Antibody Fv variants against a bacterial MOSC domain-containing protein

Target, a bacterial MOSC domain-containing protein (possibly a single domain of it): MSVMKKVVALFIAEDGEAPMQAVDTVQLESGKGIVGDRYYHDKGTFSEKLAGLPDRELTLIESEKIADFNQTFGFDFSSGDFRRNIVTEGVDLNSLVDQEFSIGAVRLRGIRLCEPCAHLAGVLVPELLPGMVHKAGLRAQILEDGLINISDPIQI

Starting Fv: VH: QVQLVESGGGVVRPGRSLRLSCAASGFTLSDYFMNWVRQAPGKGLEWVAYIIPSGNKTYYRDSVKGRFTISRDDSKNTLYLQMNSLRTEDTAVYYCARLDMEELSPNDAAYYMDVWGLGTTVTVSS VL: DIVMTQSPLSLSVTPGEPASISCRSSQSLSKETGLIYLDWYLQKPGHSPQLLIYLADERFSGVPDRFSGSGSGTEYTLKISRVEAEDVGVYYCMQRLFLPRTFGQGTKLEIK

The two are predicted to dock like this:
Amino acid sequence: MSVMKKVVALFIAEDGEAPMQAVDTVQLESGKGIVGDRYYHDKGTFSEKLAGLPDRELTLIESEKIADFNQTFGFDFSSGDFRRNIVTEGVDLNSLVDQEFSIGAVRLRGIRLCEPCAHLAGVLVPELLPGMVHKAGLRAQILEDGLINISDPIQI
Amino acid sequence: QVQLVESGGGVVRPGRSLRLSCAASGFTLSDYFMNWVRQAPGKGLEWVAYIIPSGNKTYYRDSVKGRFTISRDDSKNTLYLQMNSLRTEDTAVYYCARLDMEELSPNDAAYYMDVWGLGTTVTVSS
Amino acid sequence: DIVMTQSPLSLSVTPGEPASISCRSSQSLSKETGLIYLDWYLQKPGHSPQLLIYLADERFSGVPDRFSGSGSGTEYTLKISRVEAEDVGVYYCMQRLFLPRTFGQGTKLEIK
């Protein structure tokens, strides 16, 4: 039985050092990102390196990959700890590189994988780097403005 | 000079408790992952526990989970291991060790235990 | 838990001769990045452990270049090109890819 493809959590942070805050709804703006998020205002950890690139707008991660990491490596992280914007269920995010997809009414394009970074590993655990290679999410471009809510369906 | 010094070891009967201390100098404990590693007499090294830099998550080997608690006091720059319900198989020299990090690239880092304490001996016998 | 198996458990070496210590892991310690999460430690008699090699083949600062590490998959090797009296002690491999972190049982190196 297949799992329905959907959004299960949403997170934003005001700047690269601020805690991720769980929210029920995010406003997406093409070319800018998520209103209120650290990369929307160029305050993210990598904002200078990503300026002008289409892949700085938002990030997604599979809840299944977080659960598998915790189980395999013996950790107990929650979905917000990985500092991605959209937590998904039932979708293979890696297959969406160079593909268009929709969340609710918002159209997106997968750009490249989010690999685990040394900064995040220094805050969480060293095992993040080897343990989440090719599993730490997707960077995406926003093709149309709109809202995304928890439980929104994901269509490929 | 970077240094770790353990204390608090001793001889106790099974079922009793001890608290080990590890005083750090020359660096700030809360910037690092900190470990306890033990060595039973005539035996090899065995990892026991670590605490992450924020201090809010701790991880243990299964044989000590629920009995041992790693913690630290940042105002004293001191790491602790609270050992409850001690068993004879907990007899060992206990070392604290700093896990340092060297960033190799944005997505790669080397981690290694570069600073070890001198050790403190815990003997659990009836 | 990941089992680390060292061989030999003891070796006796004439000064100036090479030594080789093997370590086998019950699972691969390498990920797609090419990094190998295997470190080597030396514990000299009466001392705490000291780091020699990290990431299978990187010498830690201050470690003489007669020490080298290598390996892939589940097989790893520490080599000492010319053993000196100061190299006496017990050598441990350790994996740090999976929790709990686990050590090999140790290899005692002695001088003939």

The site comprises target residues Thr72 to Phe77, the nearby Asp81, and a stretch of helix and loop from Glu115 to His134. It is largely nonpolar, with acidic side chains such as Asp76 and Glu127. Antibody residues carry the prefix H: (heavy) or L: (light), and target residues carry none. Numbering is sequential along each chain. All structures and binding effects are computed estimates, which only experiments could confirm. Each trial modifies the baseline, the best design so far.

Trial 1 makes H:Tyr59→Gln + L:Tyr37→Leu. H:Tyr59, in CDR-H2, rests against Phe75 and hydrogen-bonds to Asp76, while L:Tyr37, in CDR-L1, lies on Pro130. The pair is predicted to diminish binding greatly and is dropped. No reliable bound structure emerges. Loss of aromatic surface is a plausible cause, but neither mutation can be singled out.

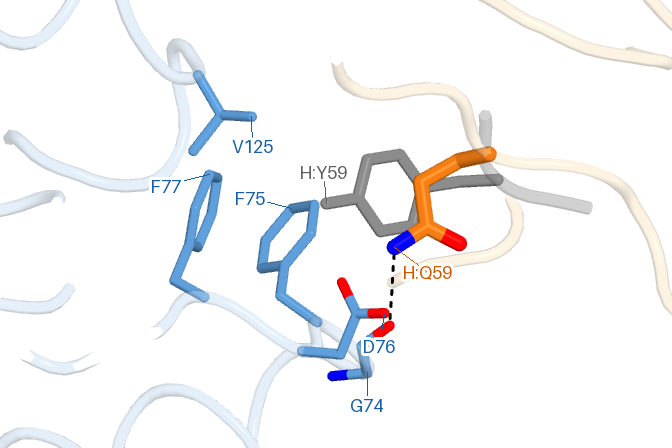
H:Tyr59→Gln near Phe75 and Asp76, with the old side chain in gray, the new one in orange and target residues in blue. Throughout, dashed lines are the polar contacts of just the one model drawn; some don't hold up in repeat predictions, and the text doesn't count them.

Trial 2 makes H:Asp108→Thr + L:Lys31→Thr. The CDR-H3 aspartate grazes Ala118 and Leu129, and the CDR-L1 lysine contacts Pro130. The calculation favors the pair, which enters the baseline. H:Thr108 grazes only Leu129, L:Thr31 keeps the Pro130 contact, and H:Met101 now meets Ala118. Small neutral residues may suit these nonpolar neighbours better than charged ones, although the separate contributions are unknown.

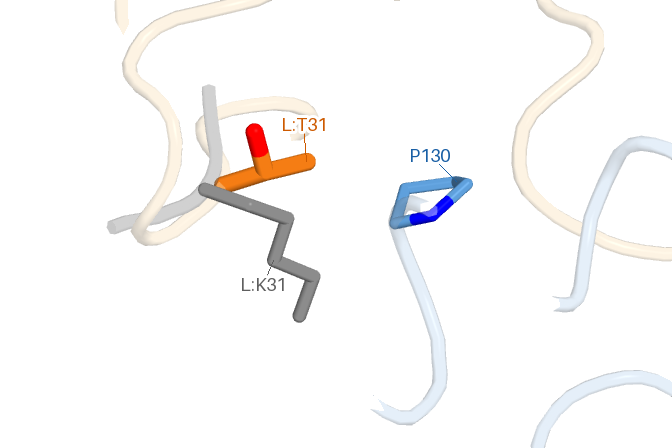
L:Lys31→Thr beside Pro130.

Trial 3 combines H:Phe33→Arg + L:Leu97→Lys. H:Phe33, in CDR-H1, covers Gly122, Leu124, Val125 and Pro126, and L:Leu97, in CDR-L3, contacts Phe73 and Pro130. The result is a large predicted loss, and the baseline stands. The complex cannot be modelled with confidence. Both mutations put a charge against nonpolar surface, where shedding its water is probably costly.

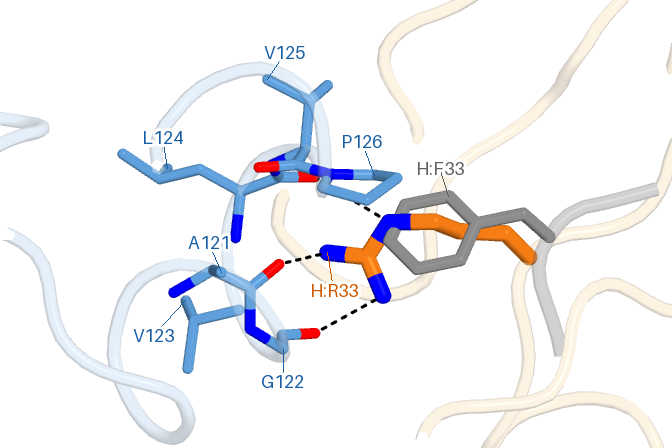
H:Phe33→Arg with Gly122, Leu124, Val125 and Pro126.

Trial 4 replaces the same ring on its own, with H:Phe33→Ile. This is predicted to be severely damaging and is not kept. Isoleucine retains only Pro126. Although H:Ile52 gains Leu124, the H:Tyr59 hydrogen bond to Asp76 disappears, as do the contacts of H:Met101 with Ala118 and L:Leu97 with Phe73. Hydrophobicity alone seems insufficient, and the patch likely needs a broad, flat ring.

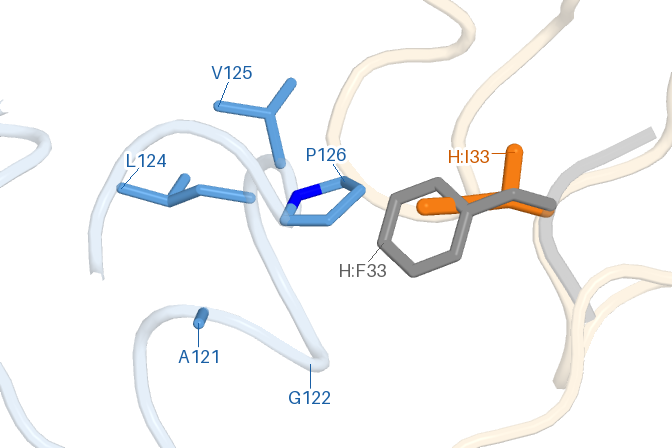
H:Phe33→Ile with Gly122, Leu124, Val125 and Pro126.

Trial 5 makes H:Ile52→Leu in CDR-H2, where isoleucine lightly touches Val123, Leu124 and Val125. The mutation is predicted to be tolerated, with no clear gain, so isoleucine stays. Leucine fits more closely against Phe77, Leu124 and Val125, which suggests that extra contact need not improve a design.

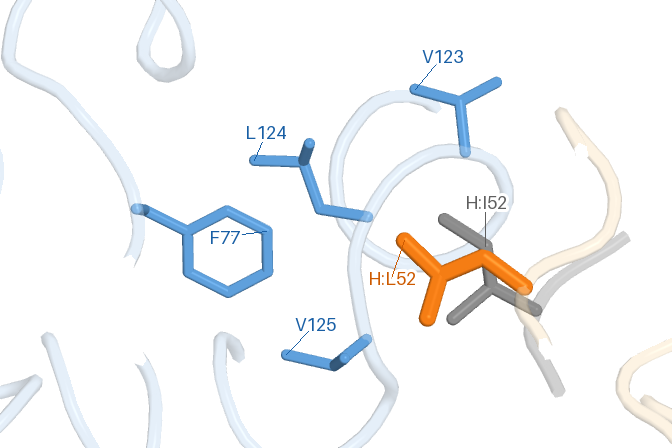
H:Ile52→Leu near Phe77, Val123, Leu124 and Val125.

Trial 6 pairs H:Tyr59→Ile + H:Tyr111→Met. The first tyrosine engages Phe75 and Asp76, and the second, in CDR-H3, sits on Pro126. The pair is disfavored by the calculation and set aside. The replacements still reach Phe75 and Pro126, but isoleucine cannot hydrogen-bond to Asp76. L:Leu99 gains Glu127, while L:Thr31 leaves Pro130 and both L:Leu97 and L:Phe98 leave Phe73. The missing bond and looser light-chain packing may both contribute.

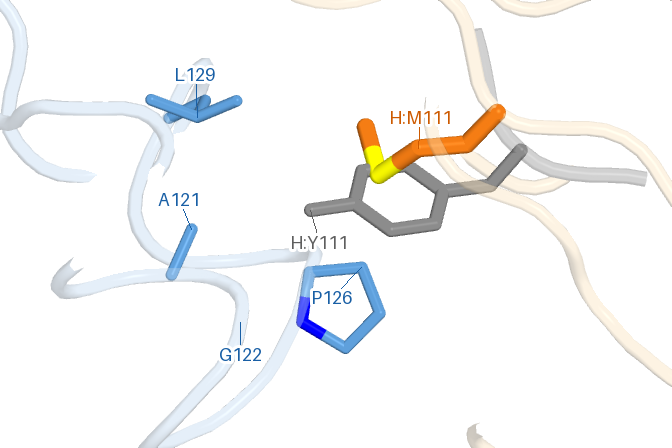
H:Tyr111→Met near Ala121, Gly122, Pro126 and Leu129.

Trial 7 makes H:Tyr50→His + H:Ile52→Thr in CDR-H2. In the baseline, H:Tyr50 skims Phe75 and Val125 to Glu127, and H:Ile52 skims Val123 to Val125. Predicted binding falls sharply, and neither mutation is retained. Histidine brushes only Val125, and threonine only Val123 and Leu124. H:Lys57 gains a salt bridge to Asp81, but H:Met101 loses Ala118 and L:Glu32 its hydrogen bond to His134. Smaller, more polar residues may cover the surface around Val125 poorly.

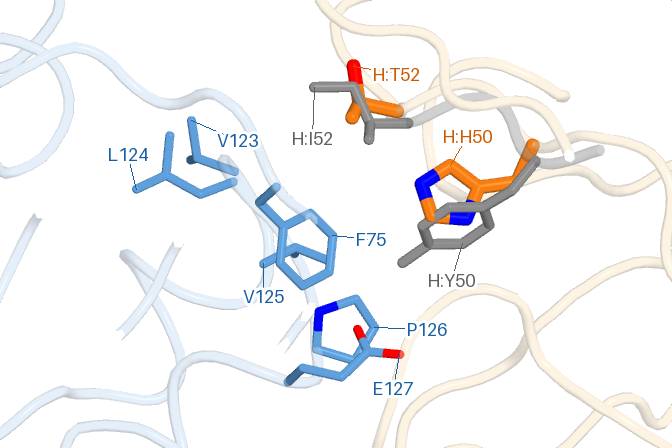
H:Tyr50→His + H:Ile52→Thr with Phe75 and Val123 to Glu127.

Trial 8 makes H:Phe33→Gln + L:Phe98→Ser, replacing the ring over Gly122 and Leu124 to Pro126 and a CDR-L3 ring against Thr72 and Phe73. The outcome is a predicted loss, leaving the baseline unchanged. Glutamine only just reaches Pro126, serine keeps Phe73 alone, and the L:Glu32 bond to His134 lapses. This fits a need for H:Phe33, though the contacts do not explain why the loss is milder than with isoleucine.

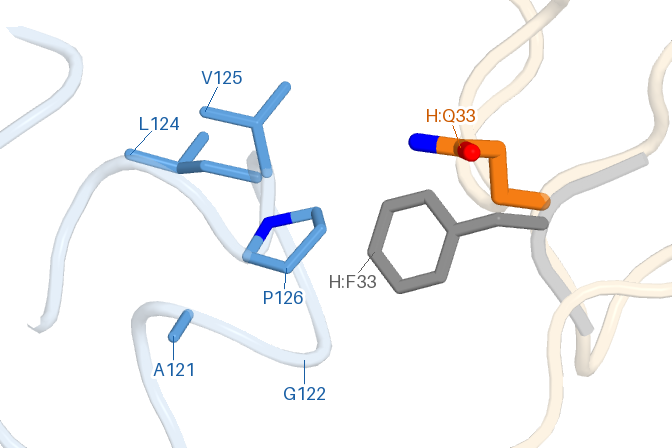
H:Phe33→Gln with Gly122, Leu124, Val125 and Pro126.

Trial 9 makes L:Arg96→Asn in CDR-L3, where arginine has only marginal contact with Glu127. The mutation is predicted to boost binding greatly and is carried forward. Asparagine is just as marginal, but H:Tyr50 now settles against Phe75, H:Tyr59 against Asp76 and H:Met101 against Ala121, while L:Glu32 loses its bond to His134. The benefit is probably indirect, perhaps because removing a bulky charged residue lets the heavy-chain loops seat better.

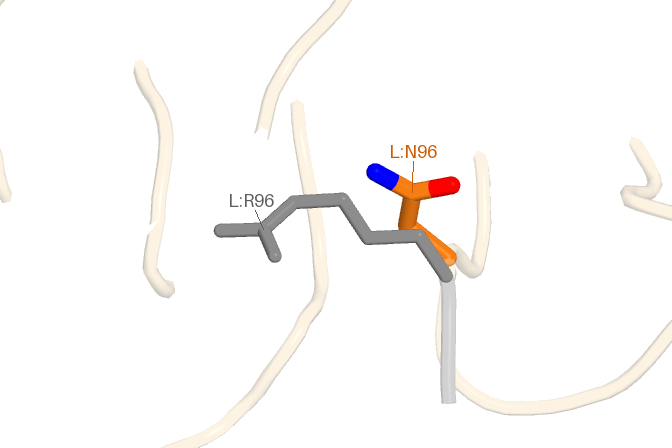
L:Arg96→Asn, with no target residue close enough to be drawn.

Trial 10 makes H:Met101→Lys in CDR-H3. The methionine lies across Ala118, Ala121, Gly122 and Pro126. The calculation strongly disfavors the mutation, so methionine remains. Lysine merely grazes Ala118 and Gly122, and packing is lost between H:Tyr50 and Phe75, H:Tyr59 and Asp76, and H:Tyr111 and Glu127. Both side chains are long and flexible, so a charge on this nonpolar patch is the likely problem.

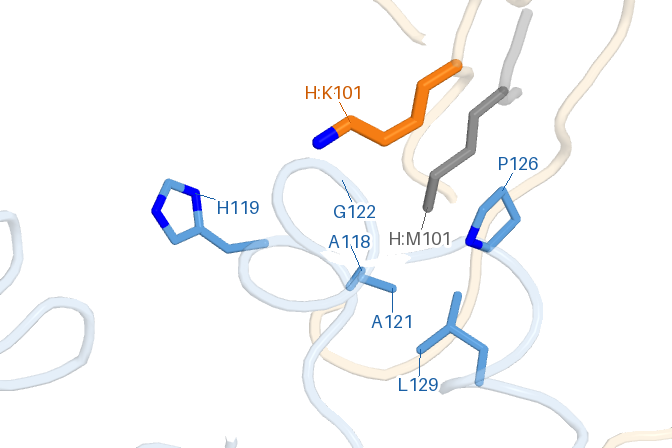
H:Met101→Lys near Ala118, Ala121, Gly122 and Pro126.

Trial 11 makes H:Asn107→Asp at a CDR-H3 residue that hydrogen-bonds to the Pro116 backbone. It is predicted to diminish binding and is discarded. Aspartate keeps only faint contact with Glu115 to Cys117 and Leu129, although L:Thr33 gains Val133. The probable reason is that aspartate cannot donate a hydrogen bond to a backbone carbonyl, and Glu115 may also repel it.

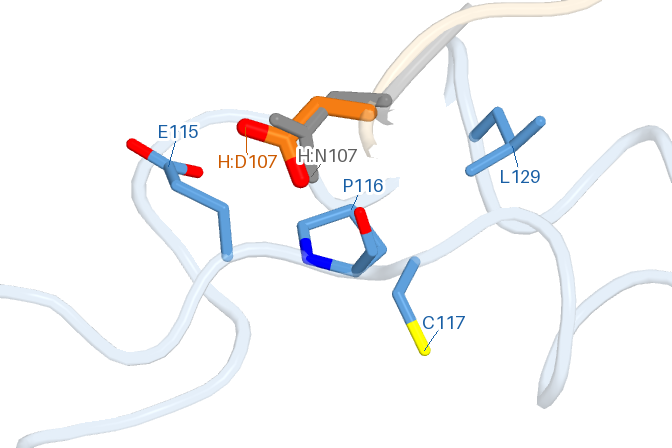
H:Asn107→Asp beside Glu115, Pro116, Cys117 and Leu129.

Trial 12 makes H:Pro53→Arg in CDR-H2, where proline scarcely reaches Gly122. This is predicted to be advantageous and joins the baseline. Arginine rests on Gly122 and hydrogen-bonds to its backbone, and H:Tyr50 gains packing against Glu127. Glycine leaves its backbone accessible, which likely suits a long hydrogen-bond donor.

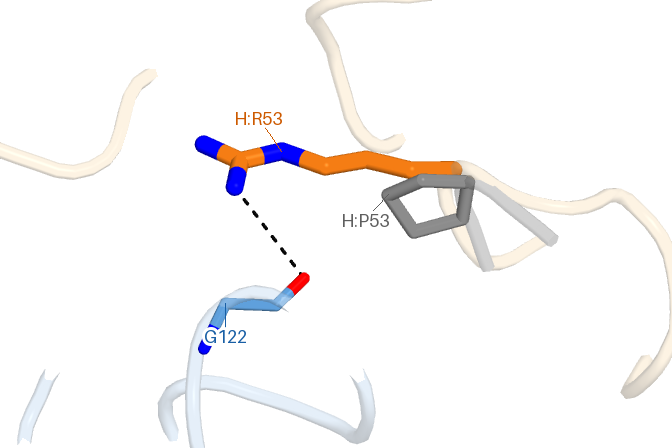
H:Pro53→Arg beside Gly122.

Trial 13 makes H:Tyr111→His, at a tyrosine now contacting Pro126, Glu127 and Pro130. Predicted binding is essentially unchanged, and tyrosine is kept. Histidine holds Pro126 and Glu127 but not Pro130, suggesting that a smaller ring supplies most of what this position needs.

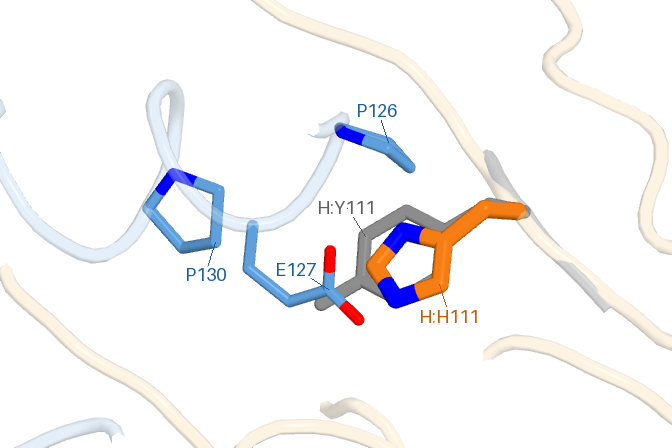
H:Tyr111→His with Pro126, Glu127 and Pro130.

Trial 14 makes H:Tyr59→Asn. The tyrosine lies against Phe75 and Asp76 and hydrogen-bonds to the latter. The mutation is predicted to be damaging and is not adopted. Asparagine trades these contacts for a hydrogen bond to the Gly74 backbone, and H:Tyr50 loses its packing against Glu127. The new bond apparently cannot replace the ring and its hydroxyl.

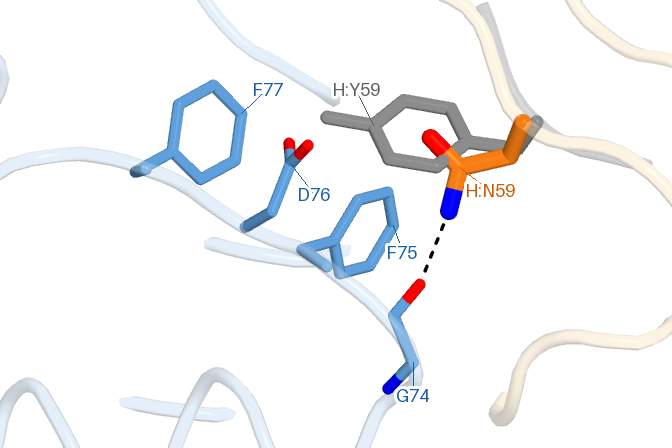
H:Tyr59→Asn near Gly74, Phe75, Asp76 and Phe77.

Trial 15 combines H:Tyr59→Leu + H:Pro106→Leu. H:Tyr59 engages Phe75 and Asp76 as before, and H:Pro106, in CDR-H3, shares a backbone hydrogen bond with Ala118. The pair gives a predicted loss and is dropped. H:Leu106 keeps that bond and adds Phe46 and Cys117, whereas H:Leu59 contacts only Gly74. L:Phe98 loses Thr72, and L:Leu99 loses a backbone hydrogen bond to Phe73. Removal of the tyrosine is a plausible cause given trial 14, but the two mutations are not separated.

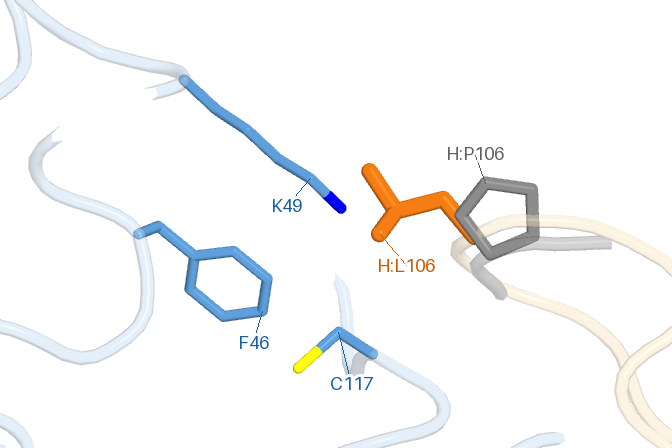
H:Pro106→Leu near Phe46, Lys49 and Cys117.

The best design overall carries H:Pro53→Arg + H:Asp108→Thr + L:Lys31→Thr + L:Arg96→Asn. It shows a large predicted gain over the start, and its interface is modelled with confidence.

Final Fv: VH: QVQLVESGGGVVRPGRSLRLSCAASGFTLSDYFMNWVRQAPGKGLEWVAYIIRSGNKTYYRDSVKGRFTISRDDSKNTLYLQMNSLRTEDTAVYYCARLDMEELSPNTAAYYMDVWGLGTTVTVSS VL: DIVMTQSPLSLSVTPGEPASISCRSSQSLSTETGLIYLDWYLQKPGHSPQLLIYLADERFSGVPDRFSGSGSGTEYTLKISRVEAEDVGVYYCMQNLFLPRTFGQGTKLEIK

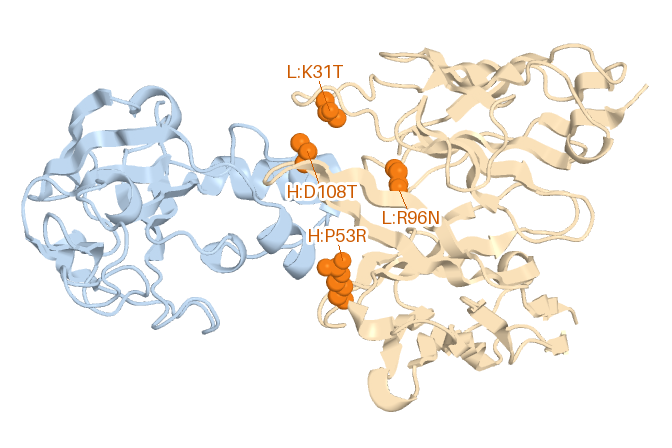
The whole final complex, with the target in pale blue, the Fv in pale orange and side chains that differ from the start as orange spheres.

The predictions favor a binder that covers the nonpolar surface from Ala118 to Pro126 with an aromatic ring at H:33 and an uncharged, hydrophobic side chain at H:101. They favor tyrosine at H:59, which serves both Phe75 and Asp76, and hydrogen-bond donors at H:53 and H:107 for the Gly122 and Pro116 backbones. In the final model, H:Tyr50, L:Tyr37, L:Leu97, L:Phe98 and L:Leu99 extend the packing over Phe73, Phe75, Val125 and Pro130, while H:Lys57 and L:Arg101 form salt bridges with Asp76 and Glu127. None of these is tested alone.

At the margins of the contact, the calculation prefers asparagine to arginine at L:96, and threonines at H:108 and L:31 taken together. It tolerates leucine at H:52 and histidine at H:111. It argues against placing charges on the nonpolar patches, removing the rings at H:33 or H:59, putting an acid at H:107, or making H:50 and H:52 both smaller and more polar.